Mutations in a minibinder against a Saprospiraceae CBS domain-containing protein

The target was a CBS domain-containing protein from a Saprospiraceae bacterium.

Target sequence: MNIILDRPIKSIMTENLMTVGKDIIMTEVAAIFNDYNFHHIPVLDEDNRPLGMISKSDFHQLQHHFTHLELPDANEQNQKFFGSLLASEIMVDDLVCLTVDDSISDAVDIFLKNKIHSILICKDDECVGIVTPYDIIKSLVEPALMSKQ

Starting binder sequence: MSERRERFIEIMRELADEVIREGRFSPSEREYLRRLLDEAIREVRRRVTDPSNMERAARRIILKLYRRHPNKRLVAYISYVMYKALVIVRSE

The predicted pose of the binder on its target:
Amino acid sequence: MNIILDRPIKSIMTENLMTVGKDIIMTEVAAIFNDYNFHHIPVLDEDNRPLGMISKSDFHQLQHHFTHLELPDANEQNQKFFGSLLASEIMVDDLVCLTVDDSISDAVDIFLKNKIHSILICKDDECVGIVTPYDIIKSLVEPALMSKQ
Amino acid sequence: MSERRERFIEIMRELADEVIREGRFSPSEREYLRRLLDEAIREVRRRVTDPSNMERAARRIILKLYRRHPNKRLVAYISYVMYKALVIVRSE
Repeated sequence: MNIILDRPIKSIMTENLMTVGKDIIMTEVAAIFNDYNFHHIPVLDEDNRPLGMISKSDFHQLQHHFTHLELPDANEQNQKFFGSLLASEIMVDDLVCLTVDDSISDAVDIFLKNKIHSILICKDDECVGIVTPYDIIKSLVEPALMSKQ
Repeated sequence: MSERRERFIEIMRELADEVIREGRFSPSEREYLRRLLDEAIREVRRRVTDPSNMERAARRIILKLYRRHPNKRLVAYISYVMYKALVIVRSE
């Protein structure tokens, strides 16, 4: 257990990221969540530096609250409003980042001290991965599976 | 600019009254909606300085209300009021 926590975060991070720019509209973000099985979409600047994060759960909650009203005209107008919102307007910008060489223990400490759902992983200030509590849990099981290779 | 902003507020009030009449709201929900409307109007007066920023201001106000208030359904009705009022005032 403790030996796993000393490993570099890059050993468990998710590298297959779908990212968006700050000015993408929610209609396009919806398409990403509908077409792919991502739970988080980092929002990056033109230099691939992290600006914020959009979680699938927060996205769906916002969409639901705005578009499930008893008055039909309200639902129609709110669908247009929601679809026009920018990533920069709905993203969570209170980000925590680590580097590829930081330890899994560093990520555990952050998750235990903060109410956050994910940590962005950077190399040379560019976003290269993401770590969730699920990734840490998975790493506790997969060392046994990896040893069979 | 003051004329366009006050027209926007006037339409917001009219639309909010319509929502309250047509919707199924408890007395406490009606009171809460009126408080949300008053907060939205104060934010419009503070943020809207010229016609070019009116839509951006409306979006910021709606999202601020959403983040601050636990009753998200009632905020969504204010979103409708503001966005429809914006469309109406722009068509004038």

All structures and binding effects described here were computational predictions, not measurements.

Variant 1. Y83F removed the hydroxyl from Tyr83, which lay in the binder's fourth helix against the target's Lys80 and Phe81. With this mutation, the target was predicted to find the binder an essentially unchanged partner. Phe83 stayed on Phe81 and touched Gln77 in place of Lys80, suggesting that the ring mattered more than the hydroxyl. The starting design remained the best so far.

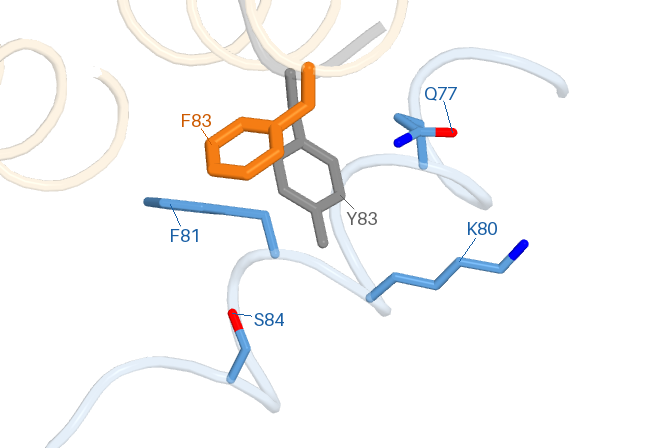
Y83F beside the target's Gln77, Lys80, Phe81 and Ser84, with the old side chain gray, the new one orange and target residues blue. In every panel, a dashed line is a polar contact in that particular model; only those that persist from model to model count as bonds in the text.

Variant 2. Y77K replaced a tyrosine in the binder's fourth helix that rested on the target's Leu69, Leu71 and Ala74 and hydrogen-bonded to the backbone of Glu70. What happened to predicted binding was that it fell steeply. No reliable bound arrangement emerged, and the mutation was dropped. A flexible, charged lysine probably could not cover the leucines of this target loop as a broad ring did.

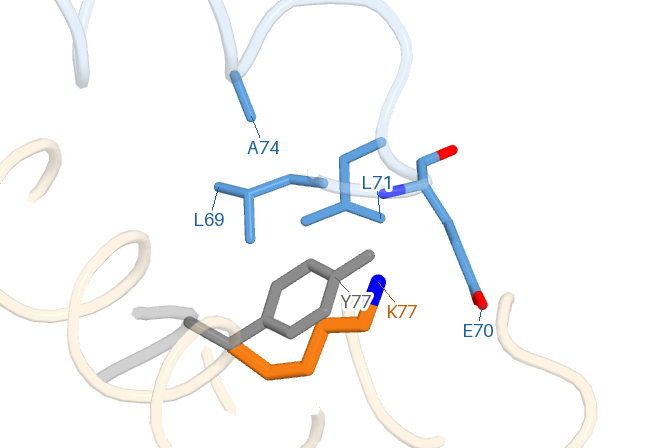
Y77K with the target's Leu69, Glu70, Leu71 and Ala74.

Variant 3. I62M changed an isoleucine in the binder's third helix that sat against the target's Phe66 and Phe81. Under this mutation, modelled binding was much worse. Met62 still reached both rings, and the binder's Leu63 and Arg67 gained contacts with the target's Ile90. However, the binder's Tyr66 lost its hydrogen bond to His65 and its contact with Phe66, and Lys72 left His65. The longer, unbranched side chain may have unsettled the neighboring packing, and Ile62 was kept.

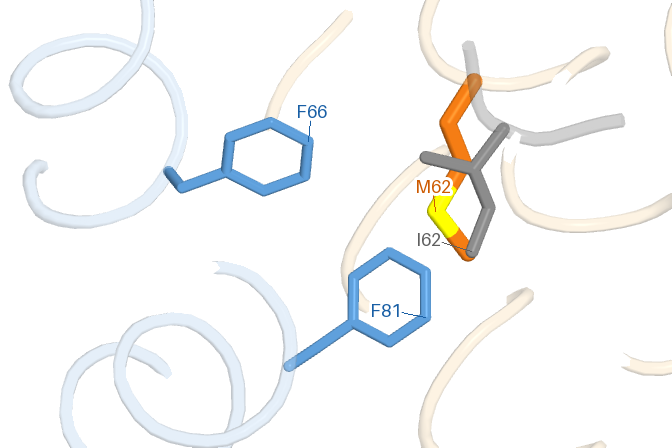
I62M with the target's Phe66 and Phe81.

Variant 4. G23D put an acidic side chain on a binder loop, where Gly23 had made no lasting contact with the target. Where this mutation was made, the computed affinity slipped. Asp23 found no steady partner either, and the binder's Tyr83 lost touch with the target's Lys80. The contacts gave no clear explanation, and the aspartate was not retained.

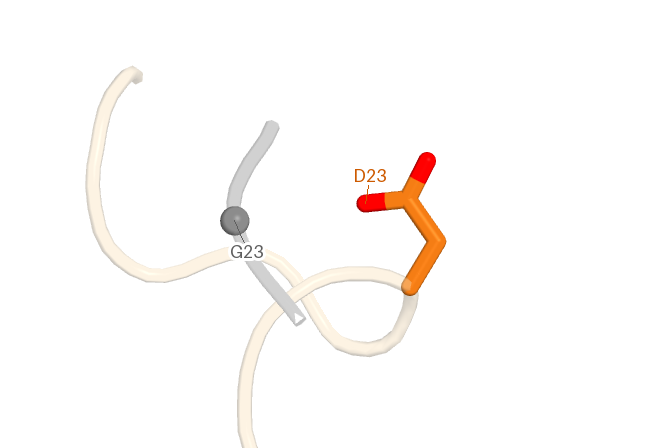
G23D with the old binder overlaid on the new pose and no target residue near enough to draw.

Variant 5. Y80V shortened a tyrosine in the binder's fourth helix that lay along the target's Asp73, Ala74 and Gln77 and made a backbone hydrogen bond to Asn78. The predicted binding call was a heavy loss. The variant could not be placed on the target with confidence and was set aside. Valine likely lacked the reach to span this stretch of target helix, and it also favors helices less than tyrosine does.

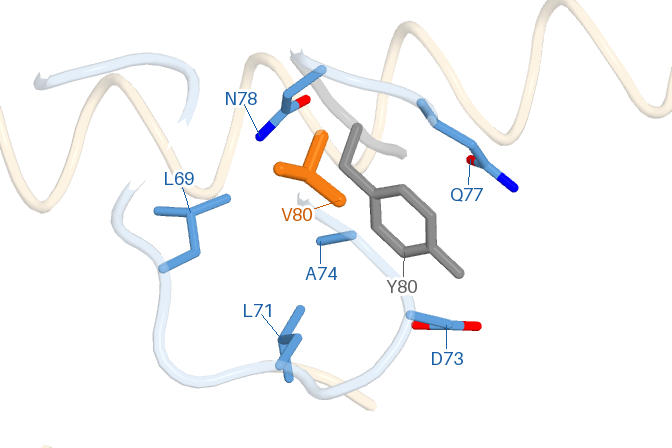
Y80V with the target's Leu69, Leu71, Asp73, Ala74, Gln77 and Asn78.

Variant 6. A76Y enlarged Ala76 in the binder's fourth helix, which nestled against the target's Phe66 and Leu69 and hydrogen-bonded through its backbone to Asn78. The variant's affinity was estimated to be lower than that of the best design so far. Tyr76 touched His65 and Leu69, and the binder shifted on the target. New contacts formed with the target's Leu62 and His65, but the binder's Tyr66 lost its hydrogen bond to His65 and its packing with Phe66, while Lys72 came off His65. The site appeared too cramped for a ring, so alanine stayed.

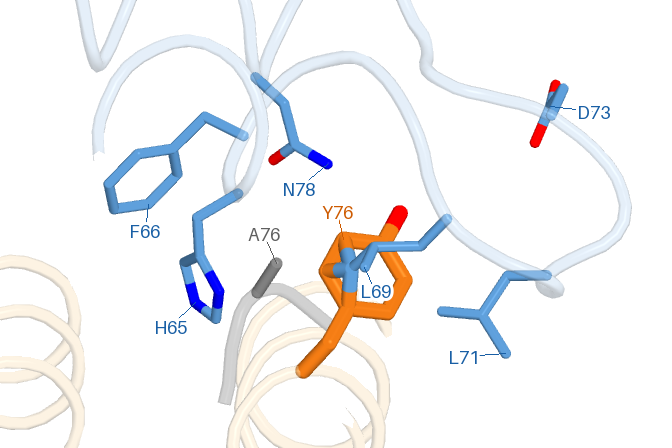
A76Y with the target's His65, Phe66, Leu69, Leu71, Asp73 and Asn78.

Variant 7. Y83R exchanged the binder's ring next to the target's Lys80 and Phe81 for a long, positively charged side chain. Once it was engineered in, the target was expected to find the binder a looser partner. Arg83 touched only Phe81. It plausibly offered a poorer packing surface than an aromatic ring and brought a like charge near Lys80. The mutation was discarded.

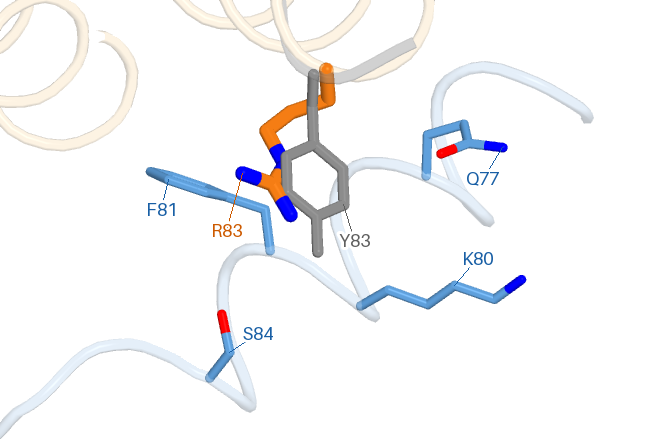
Y83R with the target's Gln77, Lys80, Phe81 and Ser84.

Variant 8. V19A trimmed a valine in the binder's first helix that leaned on the target's Leu71. Predicted binding went down. Ala19 no longer held any consistent contact with the target, which suggested that covering Leu71 with nonpolar atoms was worthwhile. Val19 was retained.

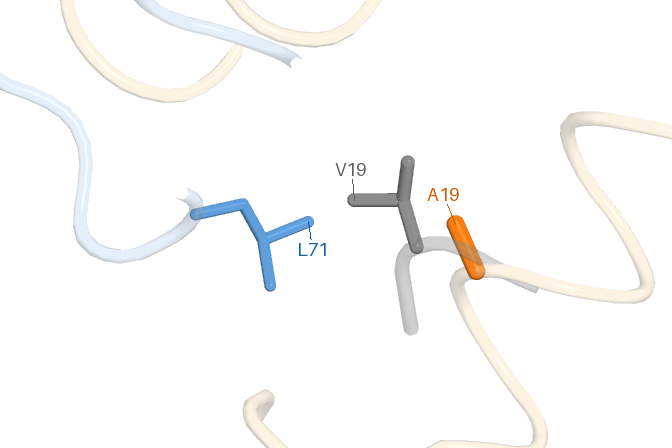
V19A with the target's Leu71.

Variant 9. Y66R replaced Tyr66 in the binder's third helix, which packed against the target's Leu62, His65 and Phe66 and hydrogen-bonded to His65. Under Y66R, computed binding was far worse. No trustworthy complex was obtained, and the variant was abandoned. Arginine can donate hydrogen bonds, but it probably could not stand in for a ring on this largely nonpolar and aromatic patch.

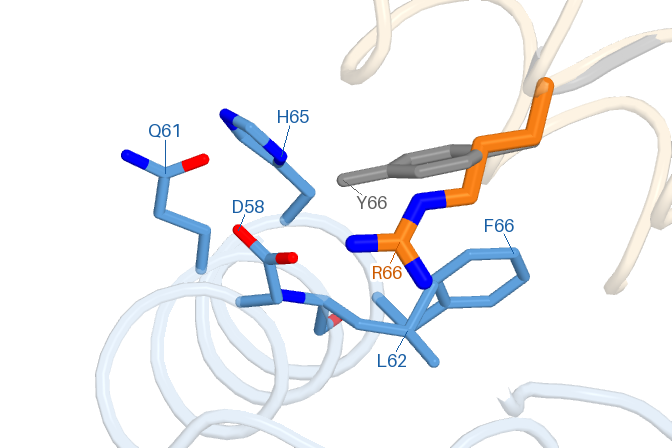
Y66R overlaid on the earlier design's pose, with the target's Asp58, Gln61, Leu62, His65 and Phe66.

Variant 10. Y77R put arginine in place of the binder tyrosine that covered the target's Leu69, Leu71 and Ala74 and bonded to the Glu70 backbone. The modelled affinity dropped sharply. As with lysine, the binder's position on the target was left uncertain. A positive charge near Glu70 apparently did not repay the loss of the ring, and the starting design was still the best so far.

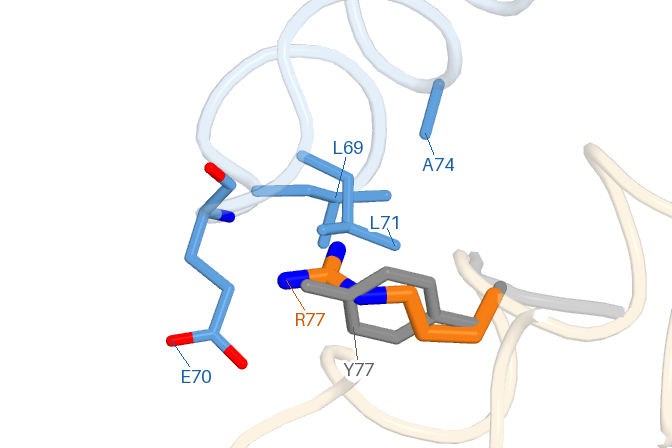
Y77R overlaid on the earlier design's pose, with the target's Leu69, Glu70, Leu71 and Ala74.

Variant 11. Y83W substituted tryptophan for the binder's Tyr83, the neighbor of the target's Lys80 and Phe81. The predicted call against the target was a gain. Trp83 kept both contacts and added Gln77 and Ser84. Since phenylalanine had matched tyrosine and arginine had fallen short, this face of the target helix seemed to favor an aromatic side chain, with the broader indole covering more of it. Y83W was carried forward in the new best design so far.

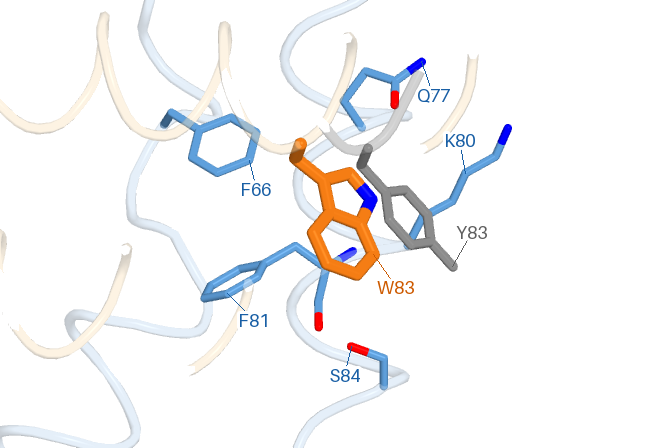
Y83W with the target's Phe66, Gln77, Lys80, Phe81 and Ser84.

Variant 12. Y66V was made on the Y83W design, in which the binder's Tyr66 touched the target's Gln61, Leu62 and His65 and hydrogen-bonded to Gln61. Its affinity was estimated to be far below that of the best design so far. Val66 touched His65 and Phe66 but missed Gln61 and Leu62. Elsewhere, the binder's Tyr80 lost a hydrogen bond to Asp73, and Trp83 lost Lys80 and Ser84. Taken with Y66R, this implied that neither length nor hydrophobicity alone could replace the tyrosine, which was kept.

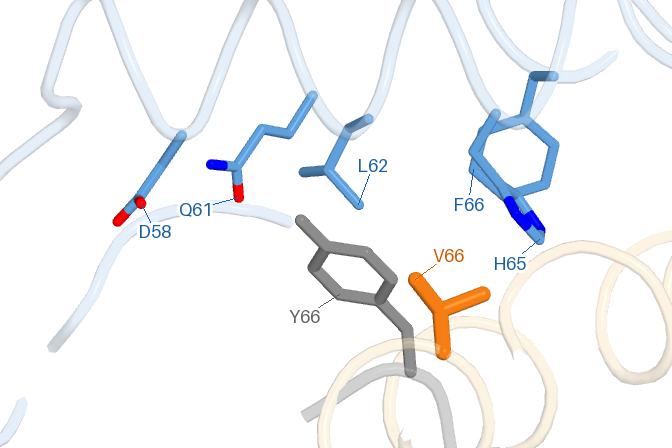
Y66V with the target's Asp58, Gln61, Leu62, His65 and Phe66.

Variant 13. G23V added a small, branched, nonpolar side chain at the binder's loop glycine, which still had no regular partner on the target. With it built in, the target was predicted to find the binder a tighter partner. Val23 settled against the target's Leu71, and the binder's Tyr77 gained a further hydrogen bond to Glu70. Valine probably helped bury the leucine, a job for which the aspartate tried earlier was poorly suited. G23V joined Y83W in the best design so far.

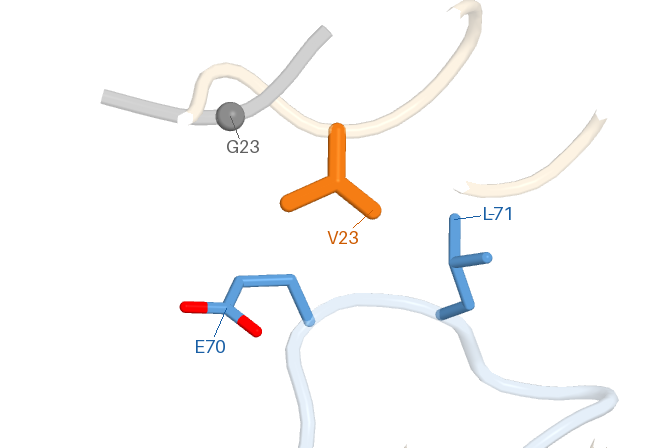
G23V with the target's Glu70 and Leu71.

Variant 14. K72I replaced a lysine in the binder's fourth helix that lay against the target's His65. In the prediction, binding went down steeply. Ile72 touched Gln61, His65 and Phe66, while the binder's Val23 gained Glu70 and Arg59 gained hydrogen bonds to Ser84. Yet the binder's Tyr66 lost both its packing and its hydrogen bond with His65, and Leu63 lost Ile90. The branched side chain may have crowded Tyr66 away from the histidine, at a cost the new contacts did not offset. Lys72 stayed.

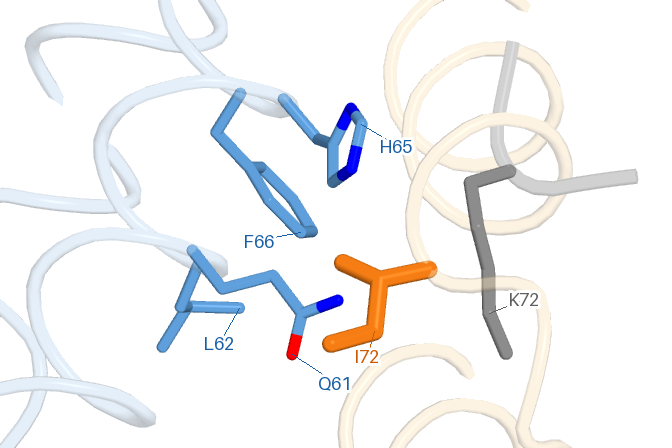
K72I with the target's Gln61, Leu62, His65 and Phe66.

Variant 15. Y77K was tried again, now alongside G23V and Y83W. Here the binder's Tyr77 rested on the target's Leu69, Leu71 and Ala74 and hydrogen-bonded to Glu70 and to the backbones of Glu70 and Leu71. Under the mutation, binding was computed to be much worse. Again no dependable bound structure was found, so the two adopted mutations evidently could not make up for the missing ring. Tyr77 was retained.

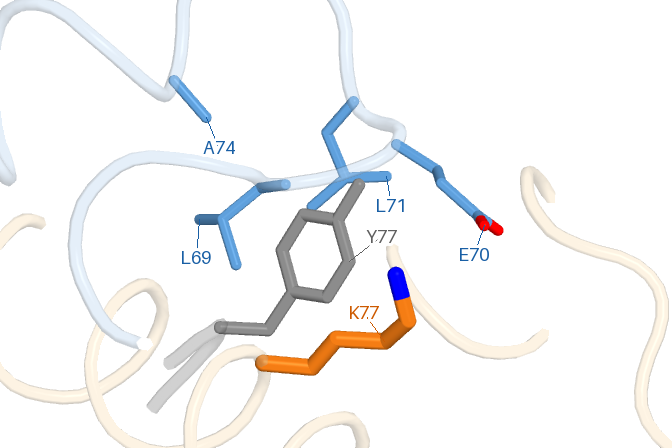
Y77K in the G23V and Y83W background, with the target's Leu69, Glu70, Leu71 and Ala74.

Variant 16. A76I introduced isoleucine at the binder alanine that touched the target's Phe66 and Leu69 and made a backbone hydrogen bond to Asn78. Where this change was made, predicted affinity fell a long way. Ile76 kept both packing partners and added His65, and the binder's Tyr80 and Trp83 picked up Leu71 and Gln77, respectively. However, the hydrogen bonds from binder positions 76, 79 and 80 to Asn78 all disappeared, as did one from Tyr77 to Glu70. As with tyrosine, the extra bulk probably kept the helix from seating closely, and the mutation was rejected.

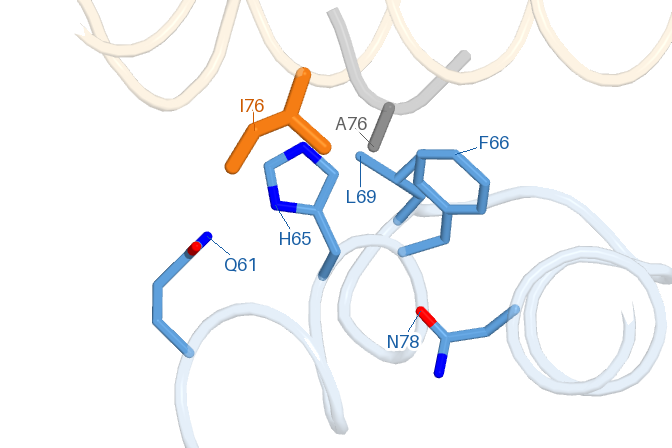
A76I with the target's Gln61, His65, Phe66, Leu69 and Asn78.

The best design overall was variant 13, carrying G23V and Y83W. It was predicted to bind far better than the starting design, and its interface was modelled with confidence.

Final binder sequence: MSERRERFIEIMRELADEVIREVRFSPSEREYLRRLLDEAIREVRRRVTDPSNMERAARRIILKLYRRHPNKRLVAYISYVMWKALVIVRSE

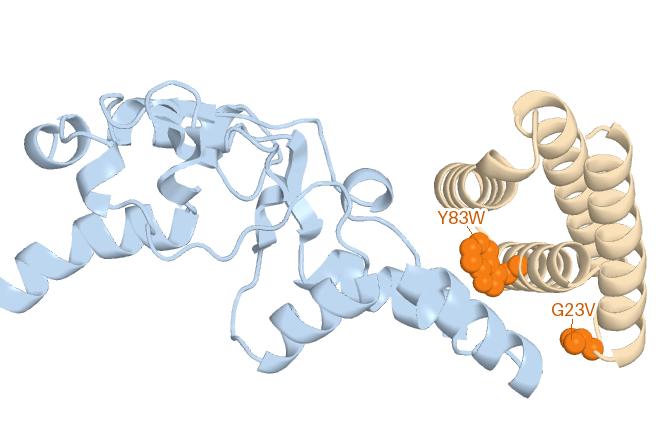
The final complex, with the target pale blue, the binder pale orange and the side chains that differ from the start shown as orange spheres.

For this target, the predictions favored an interface carried by aromatic residues on the binder's third and fourth helices. Tyrosine suited position 66 against the target's Leu62, His65 and Phe66, position 77 against the Leu69 to Leu71 loop, and position 80 along Asp73, Ala74 and Gln77. Tryptophan did best at position 83, beside the target's Phe81 and Ser84. The predictions also favored isoleucine at 62 on the target's two phenylalanines, lysine at 72 beside His65, and valines at 19 and 23 near Leu71, although Val19 no longer touched it steadily in the final model. Position 76 was best left as alanine, apparently preserving the hydrogen bonds to the target's Asn78. Salt bridges from the binder's Arg59, Arg73 and Lys84 to the target's Glu89, Glu70 and Asp73, respectively, appeared in the final model but were not tested.

The predictions argued against positive charges in place of the rings at 66, 77 and 83, valine at 66 or 80, aspartate at 23, alanine at 19 and added bulk at 76. They also disfavored methionine at 62 and isoleucine at 72, both of which brought new contacts but loosened Tyr66's hold on the target's His65.